Designing a minibinder against a bacterial peptide-methionine (R)-S-oxide reductase

Let's begin with the surface the binder covered: a few strand residues and a wider spread of loops, mixing aromatic, polar and charged side chains. It belonged to a bacterial peptide-methionine (R)-S-oxide reductase, an enzyme that repairs oxidized methionine.

The target sequence was: MNKTEKEWQKELSPEQFAICRKKGTERAFTGRYYDCKDTGTYLCSCCANELFSSETKYDSGSGWPSFWEPMEDAIKTESDNSIGMQRVEVLCKECGAHLGHVFEDGPQPTGLRYCINSVSLKLNKD

The starting binder, with 65 residues and three helices, was: DDPETIMNKVVDMGQKLLMQYPKMDLEGFAEKLREVFESQYGEKIPEKSLEKAMEELEKEKKKNQ

Backbone model:
Amino acid sequence: MNKTEKEWQKELSPEQFAICRKKGTERAFTGRYYDCKDTGTYLCSCCANELFSSETKYDSGSGWPSFWEPMEDAIKTESDNSIGMQRVEVLCKECGAHLGHVFEDGPQPTGLRYCINSVSLKLNKD
Amino acid sequence: DDPETIMNKVVDMGQKLLMQYPKMDLEGFAEKLREVFESQYGEKIPEKSLEKAMEELEKEKKKNQ
């Protein structure tokens, strides 16, 4: 789904726009989903693309919702050196929304931790 | 930049470090934050800003307990 930044700004709340379109990060332990245990599918809050299954969600203790695997073809990654360290940004493949970052300190089977802003997600409960 | 703007940048940098290193202890965070700030900005971290960032981080880690 291709929308202009102005169209996104009109559709999204100020917080959604700041995080999803301008690459902000929500404060730890403040988001809607960091301690959510409901079953379902986490959708992109901007375009509703299916991003993560609750089955891959786990408690990382980080203060953000964390997943060890995305749904197939759901995300794309980009390098991020914004704090003098190499990080890997995670984006929605459909609309380019900033979701968060992925790290290599996650659990088996993947060893990966997709650390995602709650504001970028909308849970579609089972 | 003014002191409040710098303090907010340091606090934000602390959140990014928490996301990266959720299991690091507070002394480790303080040392890492000094290192990253100096690398990013080419100057030593203002101590008031470091204190504020560490206060916020300590509160957040206690919530997880």

On the target, the strands supplied R87, H101, F103, R113 and C115, while the loops included T25 to F29, S60 to S62, W64, and S82 to M85. Every structure and every effect on binding here was computed, and none was measured. Each mutant added one substitution to the running best and was judged against it.

1. We start with Q20A, at the end of the binder's first helix. The glutamine lay against target M85, R87 and F103, and its backbone hydrogen-bonded to target R113. In the prediction, the change seemed to help, and it was kept. Alanine retained only the F103 contact and the backbone bond, which suggested that glutamine had been crowding the site.

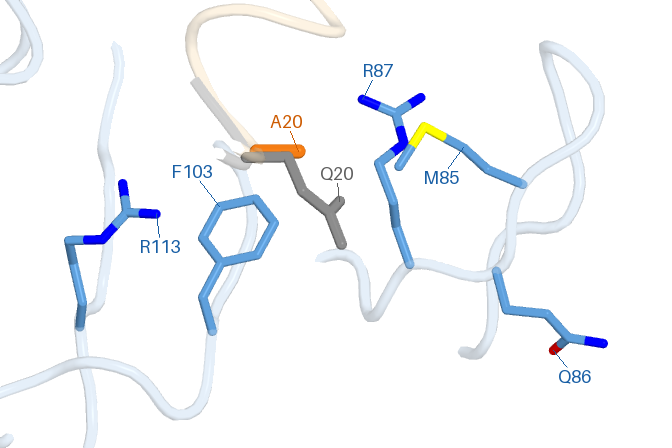
Q20A with target M85, R87, F103 and R113, showing the old side chain in gray, the new in orange and target residues in blue. These views use one predicted model apiece and draw its polar contacts as dashes; only those that persist from model to model count as bonds in the text.

2. Q40E altered a second-helix glutamine that rested on target I83. After this substitution, the binder was predicted to bind much as before, so the running best stood. Glutamate kept that contact and added a hydrogen bond to the target's G84 backbone, with no evident benefit.

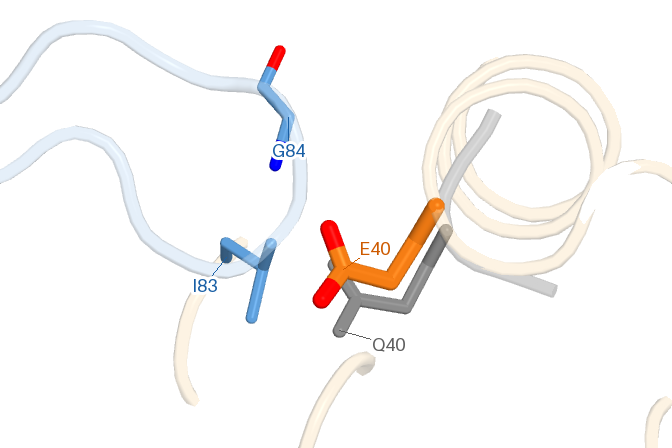
Q40E beside target I83 and G84.

3. P22N replaced a proline in the loop after the first helix, where it touched target S62 and R113. Predicted binding deteriorated, and proline stayed. Asparagine held on to S62 and hydrogen-bonded to the target's S60 backbone, but lost R113. The proline ring may have supplied both a close fit and a useful loop shape.

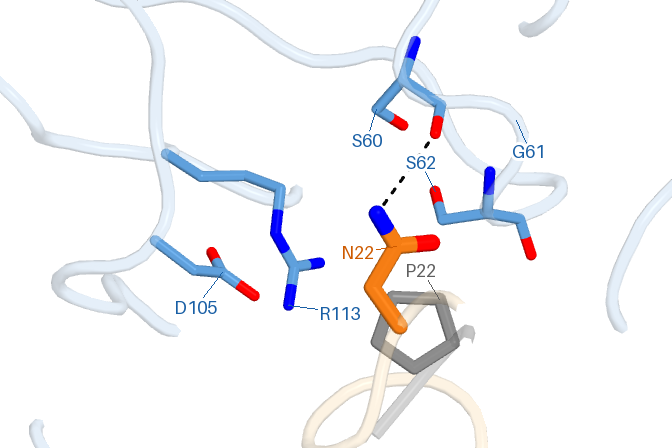
P22N with target S60, S62 and R113.

4. Q40K returned to the glutamine lying against target I83. Checked in silico, it looked like an upgrade and was carried forward. Lysine kept I83 and hydrogen-bonded to the target's S82 backbone. Elsewhere, binder V36 gained contact with target M85, binder N64 bonded to target Y34, and binder E60 left target F29. Since glutamate had also made a backbone bond, lysine's reach or charge may have been what mattered.

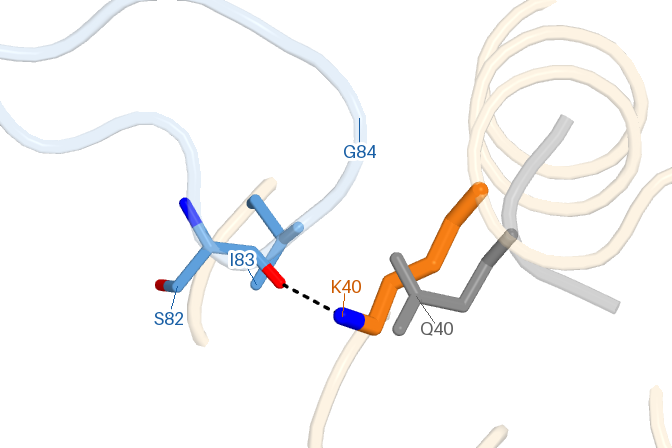
Q40K with target S82, I83 and G84.

5. L17F enlarged a first-helix leucine that touched target M85. What we got was a decline in predicted binding, so leucine remained. Phenylalanine reached target I83 as well as M85, but binder K40 and V36 lost their respective packing on those residues, and third-helix contacts shifted. The ring probably displaced its own neighbours.

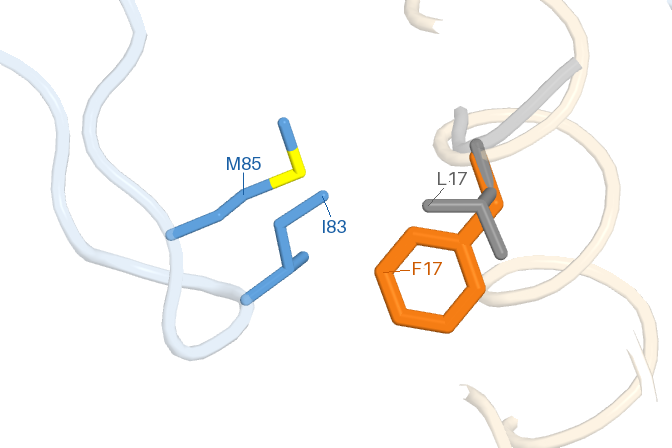
L17F beside target I83 and M85.

6. Q15M changed a first-helix glutamine that leaned on target R27 and hydrogen-bonded to the target's A28 backbone. The change seemed to hurt in the model and was dropped. Methionine kept R27, but its side chain could not make that bond, a likely reason for the decline. Binder N64 also lost its bond to target Y34.

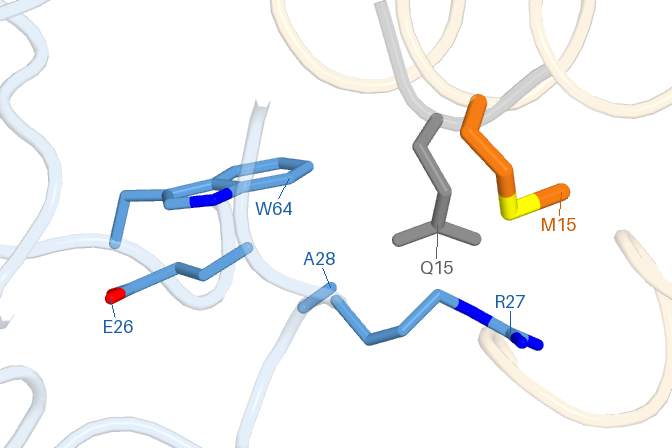
Q15M with target R27, A28 and W64.

7. S39L replaced a second-helix serine that only grazed target G84. Afterwards, the binder was expected to bind about as tightly, and serine stayed. Leucine did settle against G84, but a glycine presumably offered it little surface to bury.

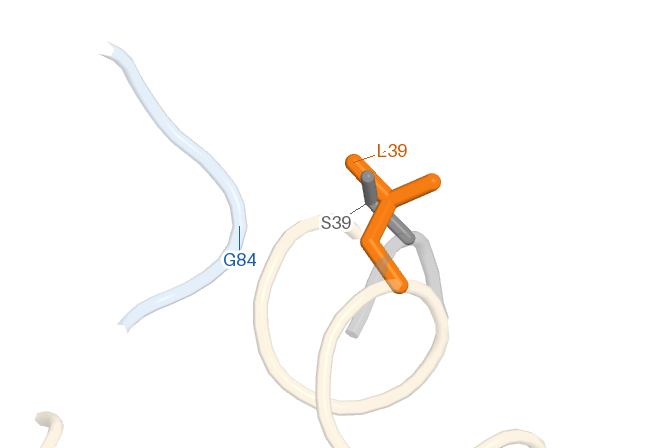
S39L next to target G84.

8. V36T put a hydroxyl into a second-helix side chain that sat against target M85. Computed binding remained comparable, leaving the running best unchanged. Threonine lost M85 and merely brushed target I83, so the valine's contact apparently contributed little.

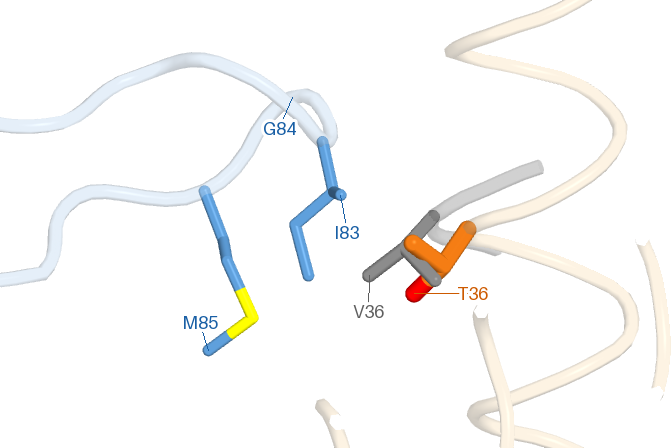
V36T with target I83, G84 and M85.

9. E60L takes us to the third helix, where the glutamate at this stage lay against target R27 and formed a salt bridge with it. By computation, this mutant looked like a step up, and it became the running best. Leucine rested on target F29 instead. Covering an aromatic ring was plausibly worth more than a salt bridge that had to compete with water.

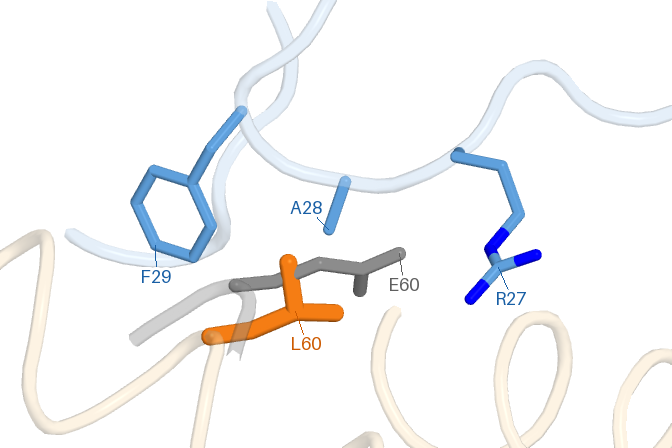
E60L with target R27, A28 and F29.

10. L60V shortened that same leucine on target F29. The result was no real shift in predicted binding, and leucine was retained. Valine touched both A28 and F29 of the target, suggesting that hydrophobic character counted for more than exact shape here.

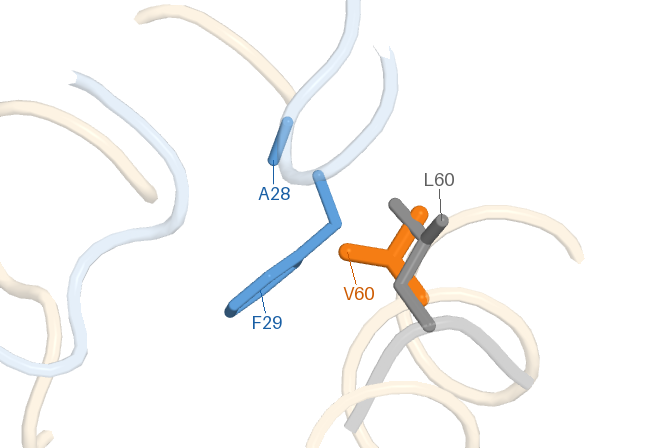
L60V beside target A28 and F29.

11. S39P revisited the second-helix serine, which by now sat against target G84 and hydrogen-bonded to its backbone. The change seemed to weaken modelled binding and was discarded. Proline made no lasting target contact, and binder V36 came away from target M85. Leucine had been tolerated earlier without that bond, so proline's tendency to distort a helix was a likelier cause than the missing bond alone.

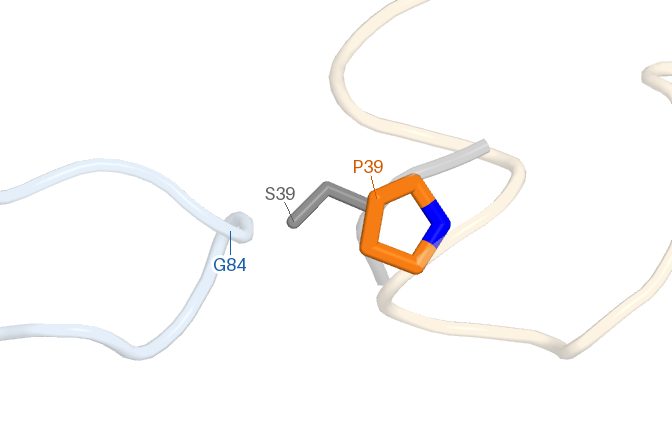
S39P next to target G84.

12. A20Q restored the original glutamine where alanine touched target F103 and bonded through its backbone to target R113. After this, the binder was predicted to bind far more loosely, so alanine stayed. Glutamine regained target M85 and R87, but binder K16 lost target T25 and binder S39 lost its hold on target G84. Again, extra bulk here appeared to keep the surrounding interface from closing.

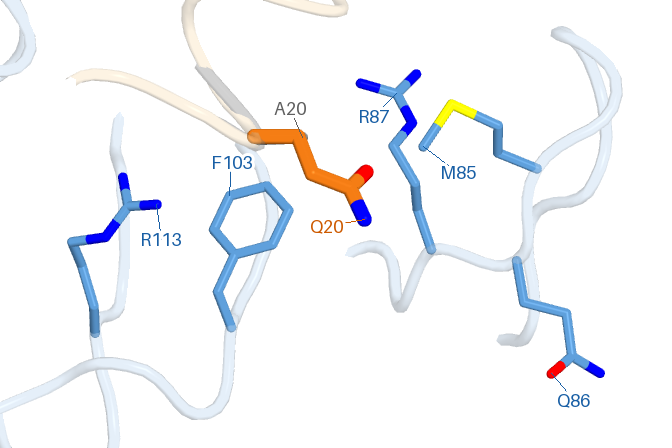
A20Q with target M85, R87, F103 and R113.

13. P22F swapped the loop proline, seated on target S62 and R113, for an aromatic residue. Predicted binding deteriorated sharply, and the mutant was set aside. Phenylalanine kept both contacts and added target S60 and G61, yet the hydrogen bonds from binder A20 to target R113 and binder S39 to target G84 disappeared. Taken with asparagine, this pointed to proline's compact, constrained shape as important for seating the binder.

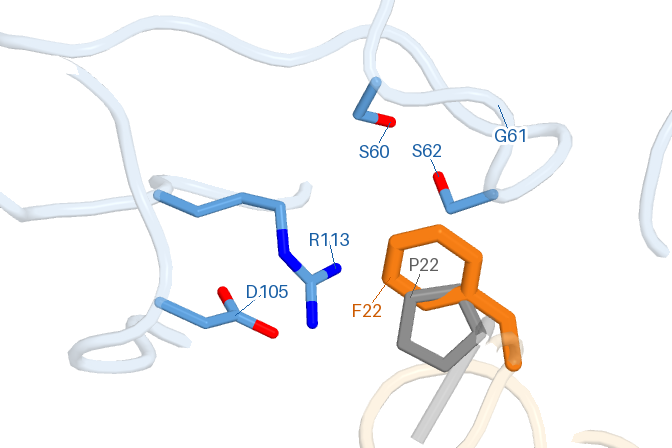
P22F with target S60, G61, S62 and R113.

14. M19K replaced a first-helix methionine nestled among target W64, F103 and C115, with its backbone bonded to target R113. In silico, it looked like a major downgrade, and methionine was kept. The binder could not be placed reliably, so there were no new contacts to interpret. Burying a charge in that hydrophobic pocket was the probable problem.

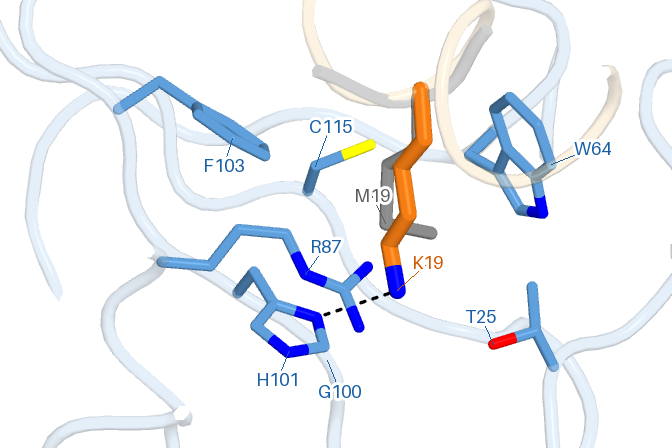
M19K with target W64, H101, F103 and C115.

15. K16E reversed the charge of a first-helix lysine that touched target T25 and I83 and, in the starting design, lay near target R87. What came out was an improvement in predicted binding, and the substitution was adopted. Glutamate kept both contacts, hydrogen-bonded to T25 and formed a salt bridge with R87. It had likely turned a repulsion into an attraction.

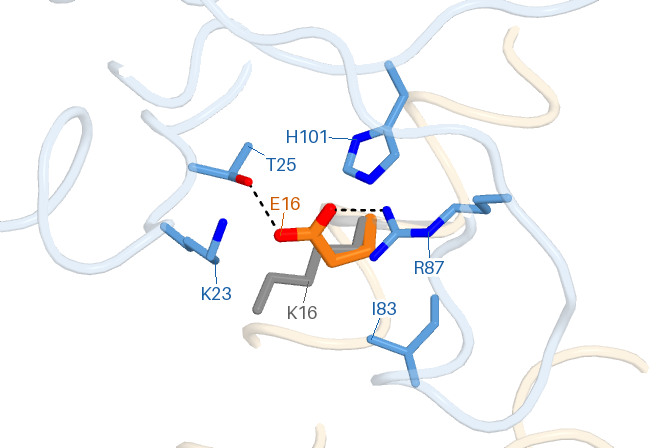
K16E with target T25, I83 and R87.

16. E27K reversed a charge on the binder's second helix, at a glutamate with no persistent target contact. The change seemed to do nothing to predicted binding and was not retained. Lysine found no steady partner either, as one might expect away from the interface.

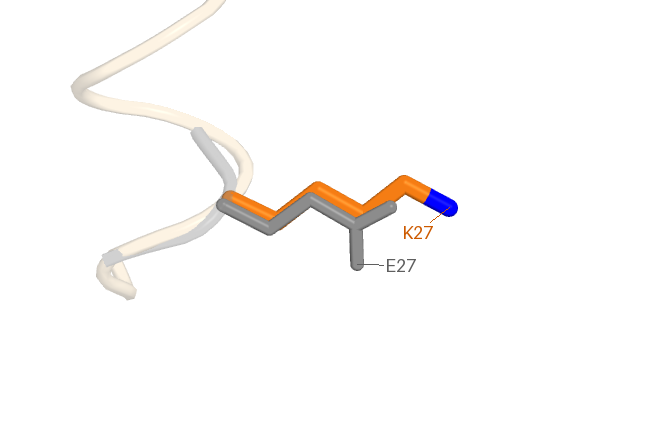
E27K, with no target residue near enough to be drawn.

The overall best design thus carried Q20A, Q40K, E60L and K16E. It was predicted to bind far better than the starting design, and its interface was modelled with confidence.

Its sequence was: DDPETIMNKVVDMGQELLMAYPKMDLEGFAEKLREVFESKYGEKIPEKSLEKAMEELEKLKKKNQ

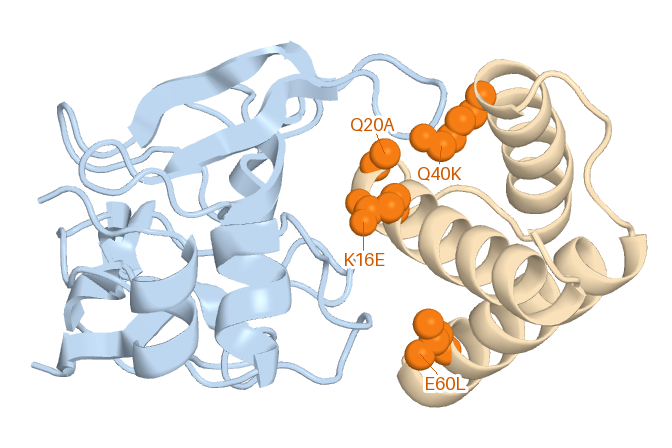
The whole final complex, with the target pale blue, the binder pale orange and side chains that differ from the start as orange spheres.

So what did this target want from a binder? At the centre, the predictions favored binder M19 in the pocket of target W64, F103 and C115, followed by a small residue, alanine, at 20 and proline at 22. Earlier in the first helix, they favored a hydrogen-bonding glutamine at 15, an acidic side chain at 16 facing target R87, and leucine over phenylalanine at 17. On the other helices, they preferred lysine at 40, reaching the target's S82 backbone, and leucine or valine at 60, covering target F29.

Binder positions 27 and 36 tolerated the substitutions tried, and 39 accepted leucine. The predictions argued against lysine at 19, extra bulk at 20 or 22, and proline at 39. Above all, they favored side chains that fitted without unsettling their neighbours: several larger ones touched more of the target and still left the design worse off.